# Fitting a minibinder to beta-N-acetylhexosaminidase

On one side of this bacterial beta-N-acetylhexosaminidase, a helical stretch near the end of the chain runs beside a few loops. Together they present a nonpolar patch bordered by arginines and glutamates. An 85-residue minibinder covers this surface with a four-stranded sheet.

Target sequence: MAGQMLLVGFKGQEPEDCAAVLEDIRLRHLGGVILFTRDAREPAAPRNIRDAAQLGRLTSALRAAADIPLLVGVDQEGGKVARLGPANGFPAFPSAEDLGRGTPEATRKSARRLGRMLHAAGINLDFAPVLDVNVYPDSPAIGRLGRAFSADPERVAAHGAAFAQGLNAAGVAAAFKHFPGHGSARADSHQGVTDISETWGEAELAPYEVALRGAGAHMVMVGHVFHRGLDPVFPATLSPAVIEGLLRRRLGYDGVVITDDLQMRAIADHYSFEEVVLRAVEAGADILLFGNNLDYDPGIVSRAQAVLVGAVREGRLPRARLETSWRRIMGLKAEMARAEEAEEKAEAVHP

Starting binder: MRFSGSSSRLSKVRFNGQELYAYFDDESGRLYVVFYNPKTDRARWLRFRIRGGPAARARLEALLEEIRLRNLSEEEAEELFRRAS

In silico complex, binder last:
């Protein structure tokens, strides 16, 4: 049960280089993996992606090792945020900002082409679309990188929903990010605490109000932002007020919630590993993401699983809390499997 | 939030000290099943296609009720789904 609540980065480009993560998949029911092109600490060092043939061998072996379907995720927003690109023999795709200048229908079509590329590579989860509103165009994390569809919340809503529909039509699950809104941020959470207390507004929720009503396989990624009006103590990722209060109760969302990378400085500089694992789950997160790219730990799955299992045994965390996330994750994986079968059947008819 | 498309949803059955989670797609007749053992923390993901067209959901619900009421083994439950496929 606890292994399905974990999604981690790893080292290796070929199955024979991946003994640790393959063991986690086989023995610990690891729920998912995230792929990177380059190591964050050693940018000259490769991680998981070299070319299409290599990637196909890797993802096939990872998925074949899983008794429960493995999430294979990537940050493929388009534009400047893409793990599969021309340097690795993959086509480039437009940024969210470029797509936002066009129609939602053109966005849906572009996202379907992107999703087909990902699906062909054995990737079934894209950490996109970004639903952050471009309220601060000079935001180092969002606006400056062209990651937002628009400064207009209604346009972000329409384009975000269309992007997710395009991915789902290709058998790829979407992740809406970064809840409750990162577009007003003056700082990047990779570089420290991102305080949005004076800059965030409720208009930034509008894209979620629309997108979460849509059909299809999706999740919500909660960002590492602090808003004292929403939670005076914890950043959104560790906040029951944000996850259970705002997202689930006020917005009515009962689907999968995933954290952003819990090894980012905004979190890792302020909380112990054990504290992060427990607080994220108690806050209402269903999947804990560890990029394992900033500080590599081949034992990270075993450590996180031991924290969760230990907390249940000691009575600090009810087993029912783990079962709640299990049901959400199994439901999502079944919907993804249904969507993948429908796309493969459609491809057989119209190659 | 609801799962979209045809009237598919996730069901839970407790049987023989184990748990079964079922997702059924009415349109295709496809069934996804997770057998979960809480004592061992082990799970198996299985896929079936339930025959019967419009009646396939009612057949599935009857199989799930039989598994629960008779407290079948995992192997017996799997065989019921295979025979209905």
């Amino acid at each position: 049960m606890a292994g399905q609540m974990l999604l981690v980065g790893f080292k290796g480009q070929e199955p024979e280089d991946c003994a640790a993560v393959l063991e986690d998949i086989r023995l610990r029911h690891l729920g998912g993996v995230i792929l990177f092109t380059r190591d964050a600490r050693e940018p000259a060092a490769p991680r998981n992606i070299r070319d299409a043939a290599q990637l196909g061998r890797l993802t096939s072996a990872l998925r074949a090792a899983a008794d429960i379907p493995l999430l294979v995720g990537v940050d493929q927003e388009g534009g400047k945020v893409a793990r599969l690109g021309p340097a690795n023999g993959f086509p480039a795709f437009p940024s969210a900002e470029d797509l936002g200048r066009g129609t939602p229908e053109a966005t849906r079509k572009s996202a379907r082409r992107l999703g087909r590329m990902l699906h062909a590579a054995g990737i079934n989860l894209d950490f996109a679309p970004v639903l952050d509103v471009n309220v601060y165009p000079d935001s180092p994390a969002i606006g400056r990188l062209g990651r937002a569809f628009s400064a207009d919340p209604e346009r972000v809503a329409a384009h975000g929903a269309a992007f997710a529909q395009g991915l789902n039509a290709a058998g790829v699950a979407a992740a809406f990010k970064h809840f409750p809104g990162h577009g007003s941020a003056r700082a990047d959470s990779h570089q420290g605490v991102t305080d949005i207390s004076e800059t965030w507004g409720e208009a930034e929720l509008a894209p979620y109000e629309v997108a979460l009503r849509g059909a299809g396989a999706h999740m919500v990624m909660v960002g590492h932002v602090f808003h004292r009006g929403l939670d005076p103590v914890f950043p959104a990722t560790l906040s029951p007020a944000v996850i259970e209060g705002l997202l689930r109760r006020r917005l009515g969302y009962d689907g999968v919630v995933i954290t952003d990378d819990l090894q980012m400085r905004a979190i890792a500089d302020h909380y112990s590993f054990e504290e992060v694992v427990l607080r994220a789950v108690e806050a209402g997160a269903d999947i804990l993401l560890f990029g394992n790219n900033l500080d590599y730990d081949p034992g990270i799955v075993s450590r996180a699983q031991a924290v969760l299992v230990g907390a249940v045994r000691e009575g600090r965390l009810p087993r029912a809390r783990l079962e709640t996330s299990w049901r959400r994750i199994m439901g999502l994986k079944a919907e993804m499997a249904r969507a993948e079968e429908a796309e493969e059947k459609a491809e057989a008819v119209h190659p | 939030m609801r799962f979209s498309g045809s009237s598919s949803r996730l069901s839970k059955v407790r049987f023989n000290g184990q748990e079964l989670y079922a997702y059924f797609d009415d349109e295709s007749g496809r069934l996804y099943v997770v057998f979960y053992n809480p004592k061992t923390d082990r799970a198996r993901w299985l896929r079936f296609r339930i025959r019967g067209g419009p009646a396939a959901r009612a057949r599935l619900e009857a199989l799930l009720e039989e598994i629960r009421l008779r407290n079948l083994s995992e192997e017996e439950a799997e065989e019921l789904f295979r025979r209905a496929s």

All structures and binding outcomes here are computed, not measured. Each round alters the best design so far, called the template.

## Round 1: Pro38Trp

The binder's Pro38 sits in a loop, just grazing the target's Arg319. For binding to the target, Pro38Trp is predicted to be very harmful, and it is dropped.

The tryptophan rests against Arg319, but the binder's Tyr32 loses its hydrogen bond to target Glu341, and binder Tyr36 leaves target Trp326. Replacing a rigid proline may unsettle the neighboring strands.

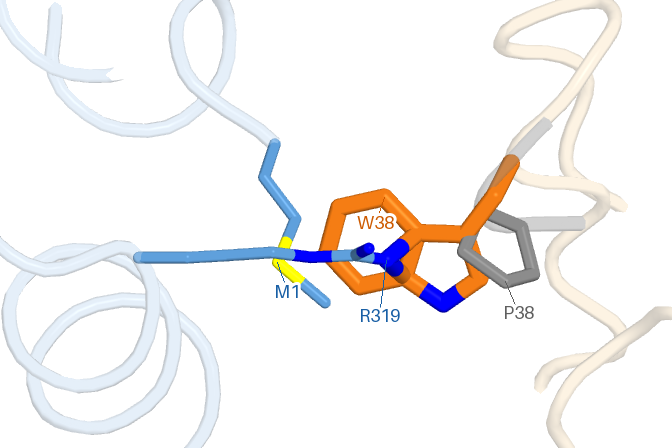
Pro38Trp beside target Met1 and Arg319, with the old side chain gray, the new one orange and target residues blue. In every panel, a dashed line is a polar contact in that particular model; a bond that most other predictions lack is treated as absent in the text.

## Round 2: Ser7Val

Ser7, in another binder loop, has no steady contact with the target. With this swap to valine, predicted binding improves greatly, and the variant becomes the template.

Val7 nestles against target Glu335 and hydrogen-bonds to it through the backbone. The pose shifts, giving binder Arg9 a salt bridge to target Asp254 and bringing binder Tyr23 onto target Met330. Branched valine may steady the loop in a shape that seats the sheet better.

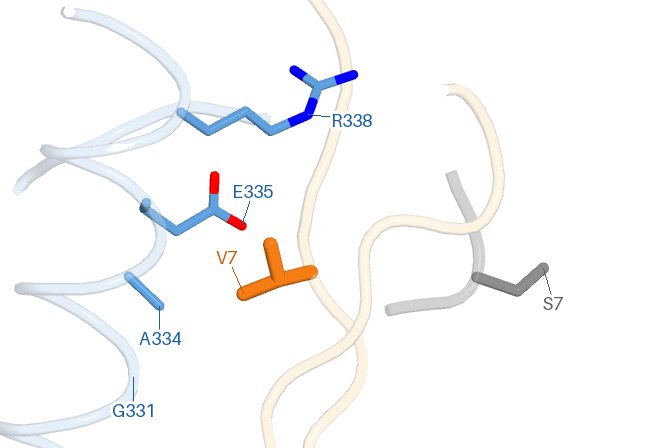
Ser7Val near target Ala334, Glu335 and Arg338, with the old binder laid onto the new pose.

## Round 3: Glu27Tyr

The binder's loop residue Glu27 forms a salt bridge with target Arg338. With Glu27Tyr, this binder is expected to grip the target worse, so the template stays.

Tyr27 finds no lasting partner. Losing a negative charge beside the arginine is the likely cost.

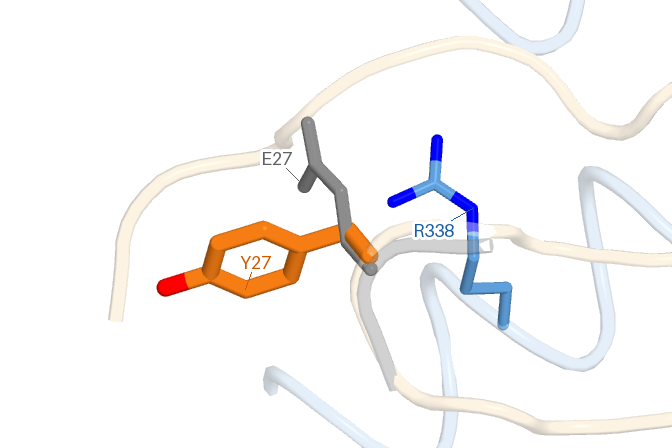
Glu27Tyr beside target Arg338.

## Round 4: Met1Asp, Glu19Val and Tyr36Asp

The binder's own Met1 makes no steady contact. Its Glu19, on strand 2, pairs with target Arg319, and its Tyr36, on strand 3, lies against target Met1 and Trp326. For predicted binding, the trio is very harmful and is discarded.

The binder adopts a different pose, with Asp36 bridging to Arg319 and neither Asp1 nor Val19 engaged. Putting a charge where a ring covered nonpolar surface could be costly, but the changes cannot be judged separately.

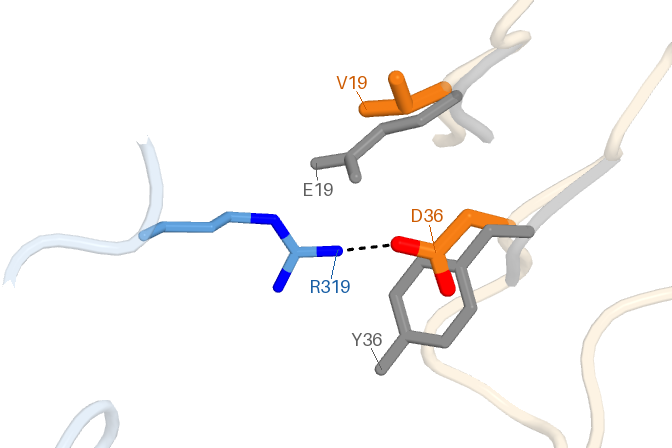
Tyr36Asp and Glu19Val around target Arg319, with the old binder laid onto the new pose.

## Round 5: Arg42Ile

On binder strand 4, Arg42 hydrogen-bonds to the backbone of target Arg26 and leans on target His29. When it becomes isoleucine, modelled binding suffers badly, so arginine stays.

Ile42 holds neither contact. It probably lacks the reach, and its side chain cannot donate a hydrogen bond.

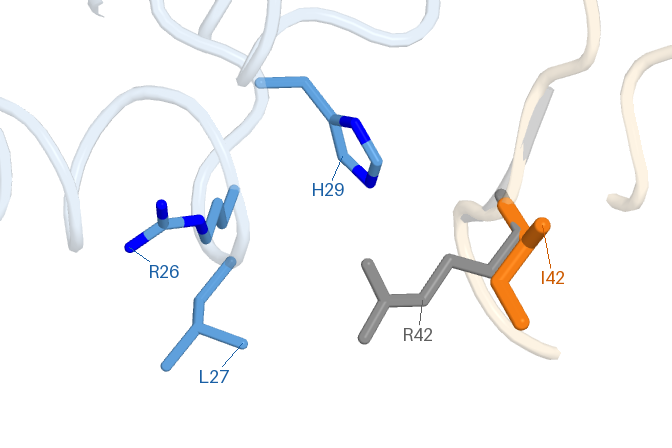
Arg42Ile near target Arg26, Leu27 and His29.

## Round 6: Val7His, Asp25Val and Val34Phe

Binder Val7 touches target Glu335, while Asp25 on strand 2 pairs with target Arg338, and Val34 on strand 3 sits against target Trp326 and Met330. With these changes, the binder is predicted to grip far worse, and none is kept.

No reliable pose emerges, so the new contacts are unknown. Crowding by phenylalanine, a lost salt bridge and a disturbed loop are all possible causes.

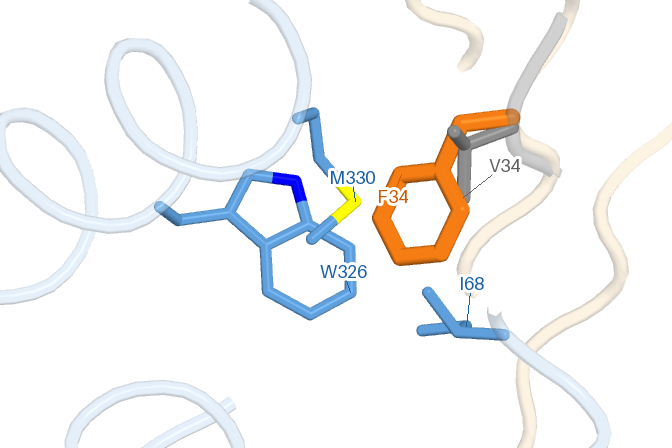
Val34Phe near target Ile68, Trp326 and Met330, with the variant laid onto the template's pose.

## Round 7: Tyr21Trp, Tyr23Phe and Trp45Phe

On binder strand 2, Tyr21 covers target Glu323, Trp326 and Arg327, while Tyr23 covers target Met330, Gly331 and Ala334 and hydrogen-bonds to Arg327's backbone. Trp45, on strand 4, spans target Ile68, Pro69, Met330, Lys333 and Ala334. For computed binding, exchanging these rings is inconsequential, and the template stands.

Trp21 and Phe23 cover the same residues as before, though the hydrogen bond goes. Phe45 gives up Ile68 and Met330 but reaches target Ala337. Aromatic coverage may matter more here than the exact ring.

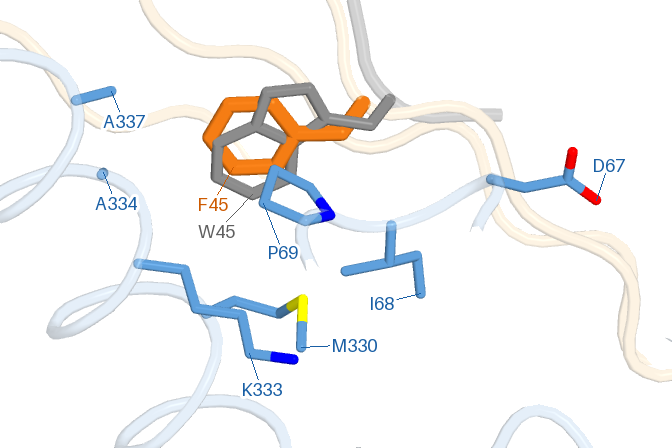
Trp45Phe among target Ile68, Pro69, Met330, Lys333, Ala334 and Ala337.

## Round 8: Val7His, Lys12Arg and Trp45Asp

Binder Val7 meets target Glu335, Lys12 on strand 1 forms a salt bridge with target Glu323, and Trp45 covers the patch around target Ile68 and Met330. Under these changes, predicted binding suffers severely, and the template is retained.

The binder cannot be placed with confidence. Aspartate seems a poor match for that nonpolar patch, but Val7His also appears in round 6, and neither is tested alone.

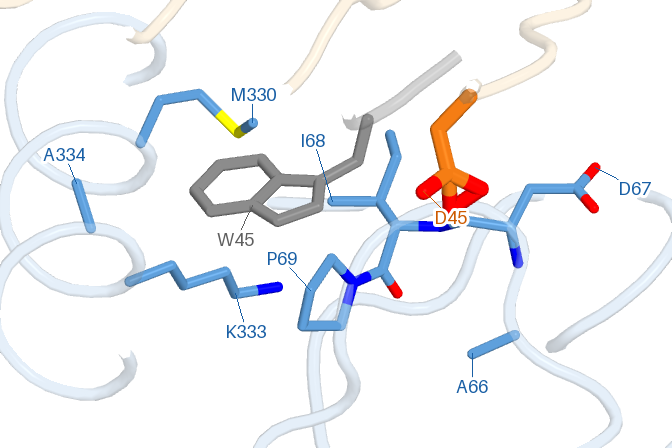
Trp45Asp with target Ile68, Pro69, Met330, Lys333 and Ala334.

## Round 9: Arg9Phe

Arg9, on binder strand 1, makes a salt bridge and a hydrogen bond with target Asp254, yet lies against the like-charged target Arg328. With Arg9Phe, the modelled grip is about the same, so the template is unchanged.

Phe9 settles onto target Arg327. New packing and relief from repulsion may offset the lost polar contacts.

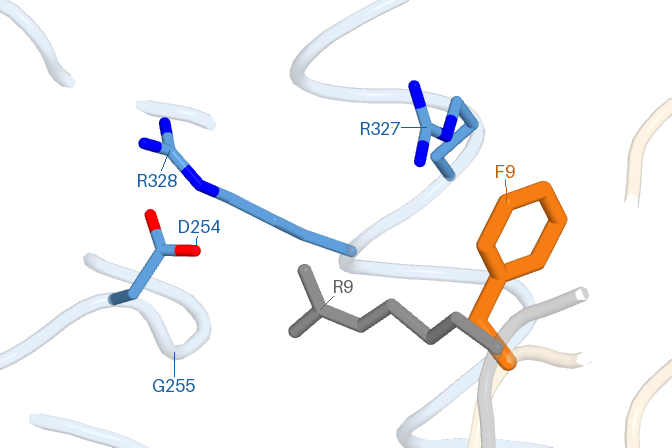
Arg9Phe near target Asp254, Arg327 and Arg328.

## Round 10: Ser6His, Glu19Asp and Tyr23Trp

The binder's loop residue Ser6 brushes target Glu335 and Arg338, its Glu19 pairs with target Arg319, and its Tyr23 hydrogen-bonds to the backbone of target Arg327. For binding, this combination is predicted to be harmful, and it is set aside.

His6 gains hydrogen bonds to Glu335 and Arg338. Trp23 keeps the tyrosine's packing without its hydrogen bond, and Asp19 loses the salt bridge. Aspartate may be too short, though its share of the effect is unknown.

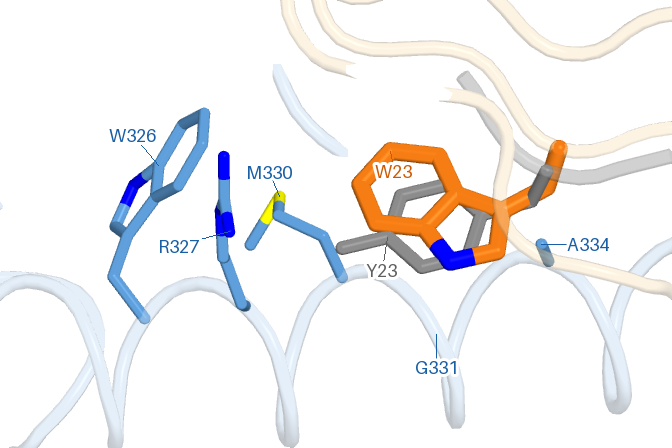
Tyr23Trp beside target Arg327, Met330, Gly331 and Ala334.

## Round 11: Arg9Phe, Tyr23Phe and Trp45Phe

Binder Arg9 pairs with target Asp254, while binder Tyr23 and Trp45 both touch target Met330 and Ala334. With phenylalanine at all three positions, predicted binding is essentially unaffected, and the template stays.

The pose shifts, with Phe9 on target Arg327, Phe23 still over Met330, and Phe45 against target Pro69, Lys333 and Ala334. Again, this surface appears to accept different rings.

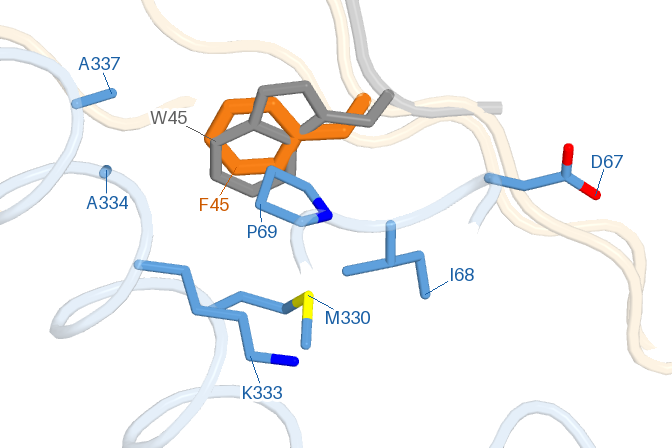
Trp45Phe near target Ile68, Pro69, Met330, Lys333 and Ala334.

## Round 12: Arg42Tyr

Binder Arg42 reaches the target's His29 and the backbone of its Arg26. With Arg42Tyr, the binder is expected to hold the target less well, so the change is dropped.

Tyr42 only skims target His29 and Asp67. Like isoleucine, it misses the hydrogen bond, which suggests that arginine's long, flexible, polar side chain suits this edge.

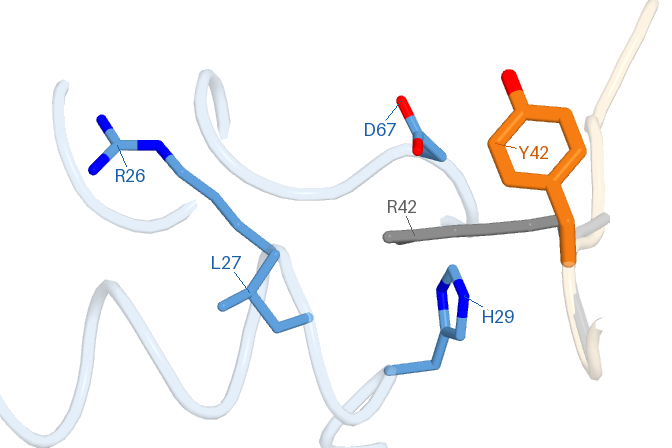
Arg42Tyr near target Arg26, His29 and Asp67.

## Round 13: Phe3Tyr, Arg9Phe and Tyr21Trp

The binder's loop residue Phe3 rests on target Asn168 and Ala339. Its Arg9 pairs with target Asp254, and its Tyr21 covers target Glu323, Trp326 and Arg327. For predicted binding, the set is beneficial, and all three changes enter the template.

Tyr3 keeps the old contacts and adds target Arg338 and Ala342. Phe9 lies on Arg327, Trp21 retains the tyrosine's partners, and binder Val7 now touches Arg338 too. Wider coverage of the helix may explain the gain. Arg9Phe made little difference alone, as did Tyr21Trp in other company, but Phe3Tyr is never isolated, so the credit belongs to the set.

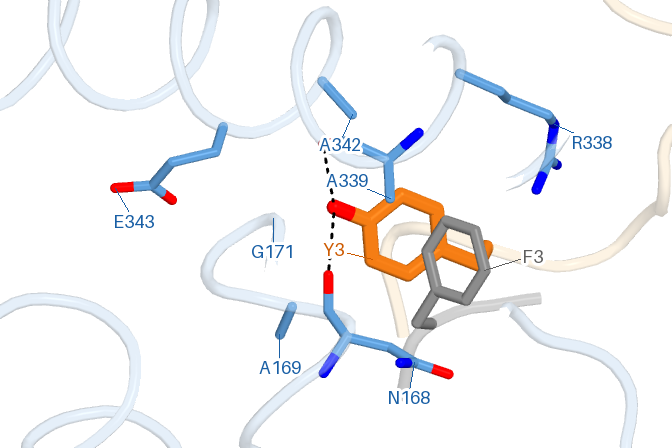
Phe3Tyr among target Asn168, Arg338, Ala339 and Ala342.

## Round 14: Ser73Thr

Ser73 lies in a binder loop with no steady target contact. As for Ser73Thr, computed binding is about the same, and serine stays.

Threonine makes no lasting contact either, so its extra methyl group probably has nothing to act on.

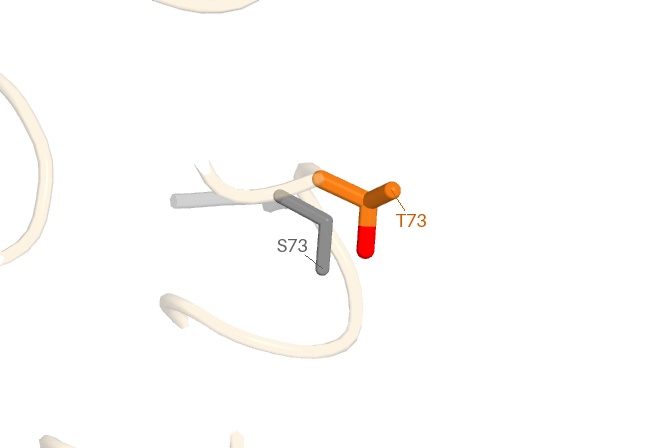
Ser73Thr, with no target residue near enough to draw.

## Round 15: Arg49Lys

Arg49, on binder strand 4, has no regular partner on the target. With Arg49Lys, the binder is predicted to grip about as well as before, and the template stands.

Lys49 also stays unengaged and preserves the charge, which likely explains the similar result.

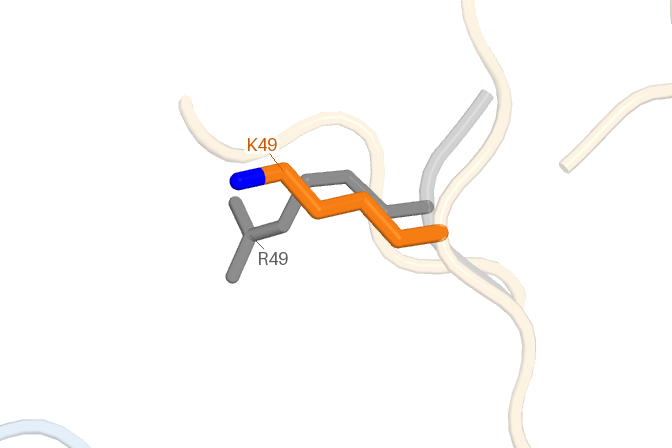
Arg49Lys, with no target residue close enough to show.

## What this target wants from a binder

The best design comes from round 13 and carries Phe3Tyr, Ser7Val, Arg9Phe and Tyr21Trp. It is predicted to bind far better than the starting binder, with a confidently modelled interface.

Final binder: MRYSGSVSFLSKVRFNGQELWAYFDDESGRLYVVFYNPKTDRARWLRFRIRGGPAARARLEALLEEIRLRNLSEEEAEELFRRAS

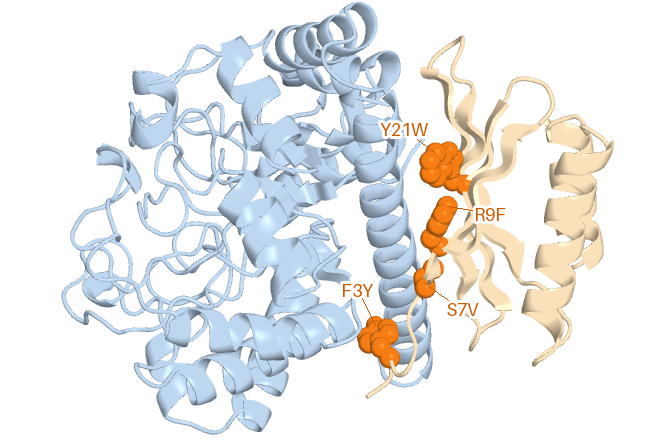
The final complex, with the target pale blue, the binder pale orange and side chains that differ from the start as orange spheres.

The predictions favor a nonpolar, largely aromatic center. Rings at binder positions 21, 23, 36 and 45, around a compact Val34, cover the target's Trp326, Met330, Ala334, Ile68 and Pro69. Positions 21, 23 and 45 accept other rings in the combinations tried, and position 9 takes arginine or phenylalanine. In the binder's first loop, valine at position 7, against target Glu335, gives the clearest predicted gain, while Tyr3 extends coverage along the helix.

Around that center, the models favor complementary charges: binder Lys12 with target Glu323, binder Glu19 with target Arg319, binder Asp25 and Glu27 with target Arg338, and binder Arg30 and Arg47 with target Glu341. Arginine is also preferred at binder position 42, although it has no steady contact in the final model.

The predictions argue against replacing the binder's Pro38 with tryptophan, or trading its Glu27 or Arg42 for the uncharged residues tried. Aspartate at positions 36 or 45, phenylalanine at 34, histidine at 7 and shorter side chains at 19 also look risky, though that evidence comes only from combined changes.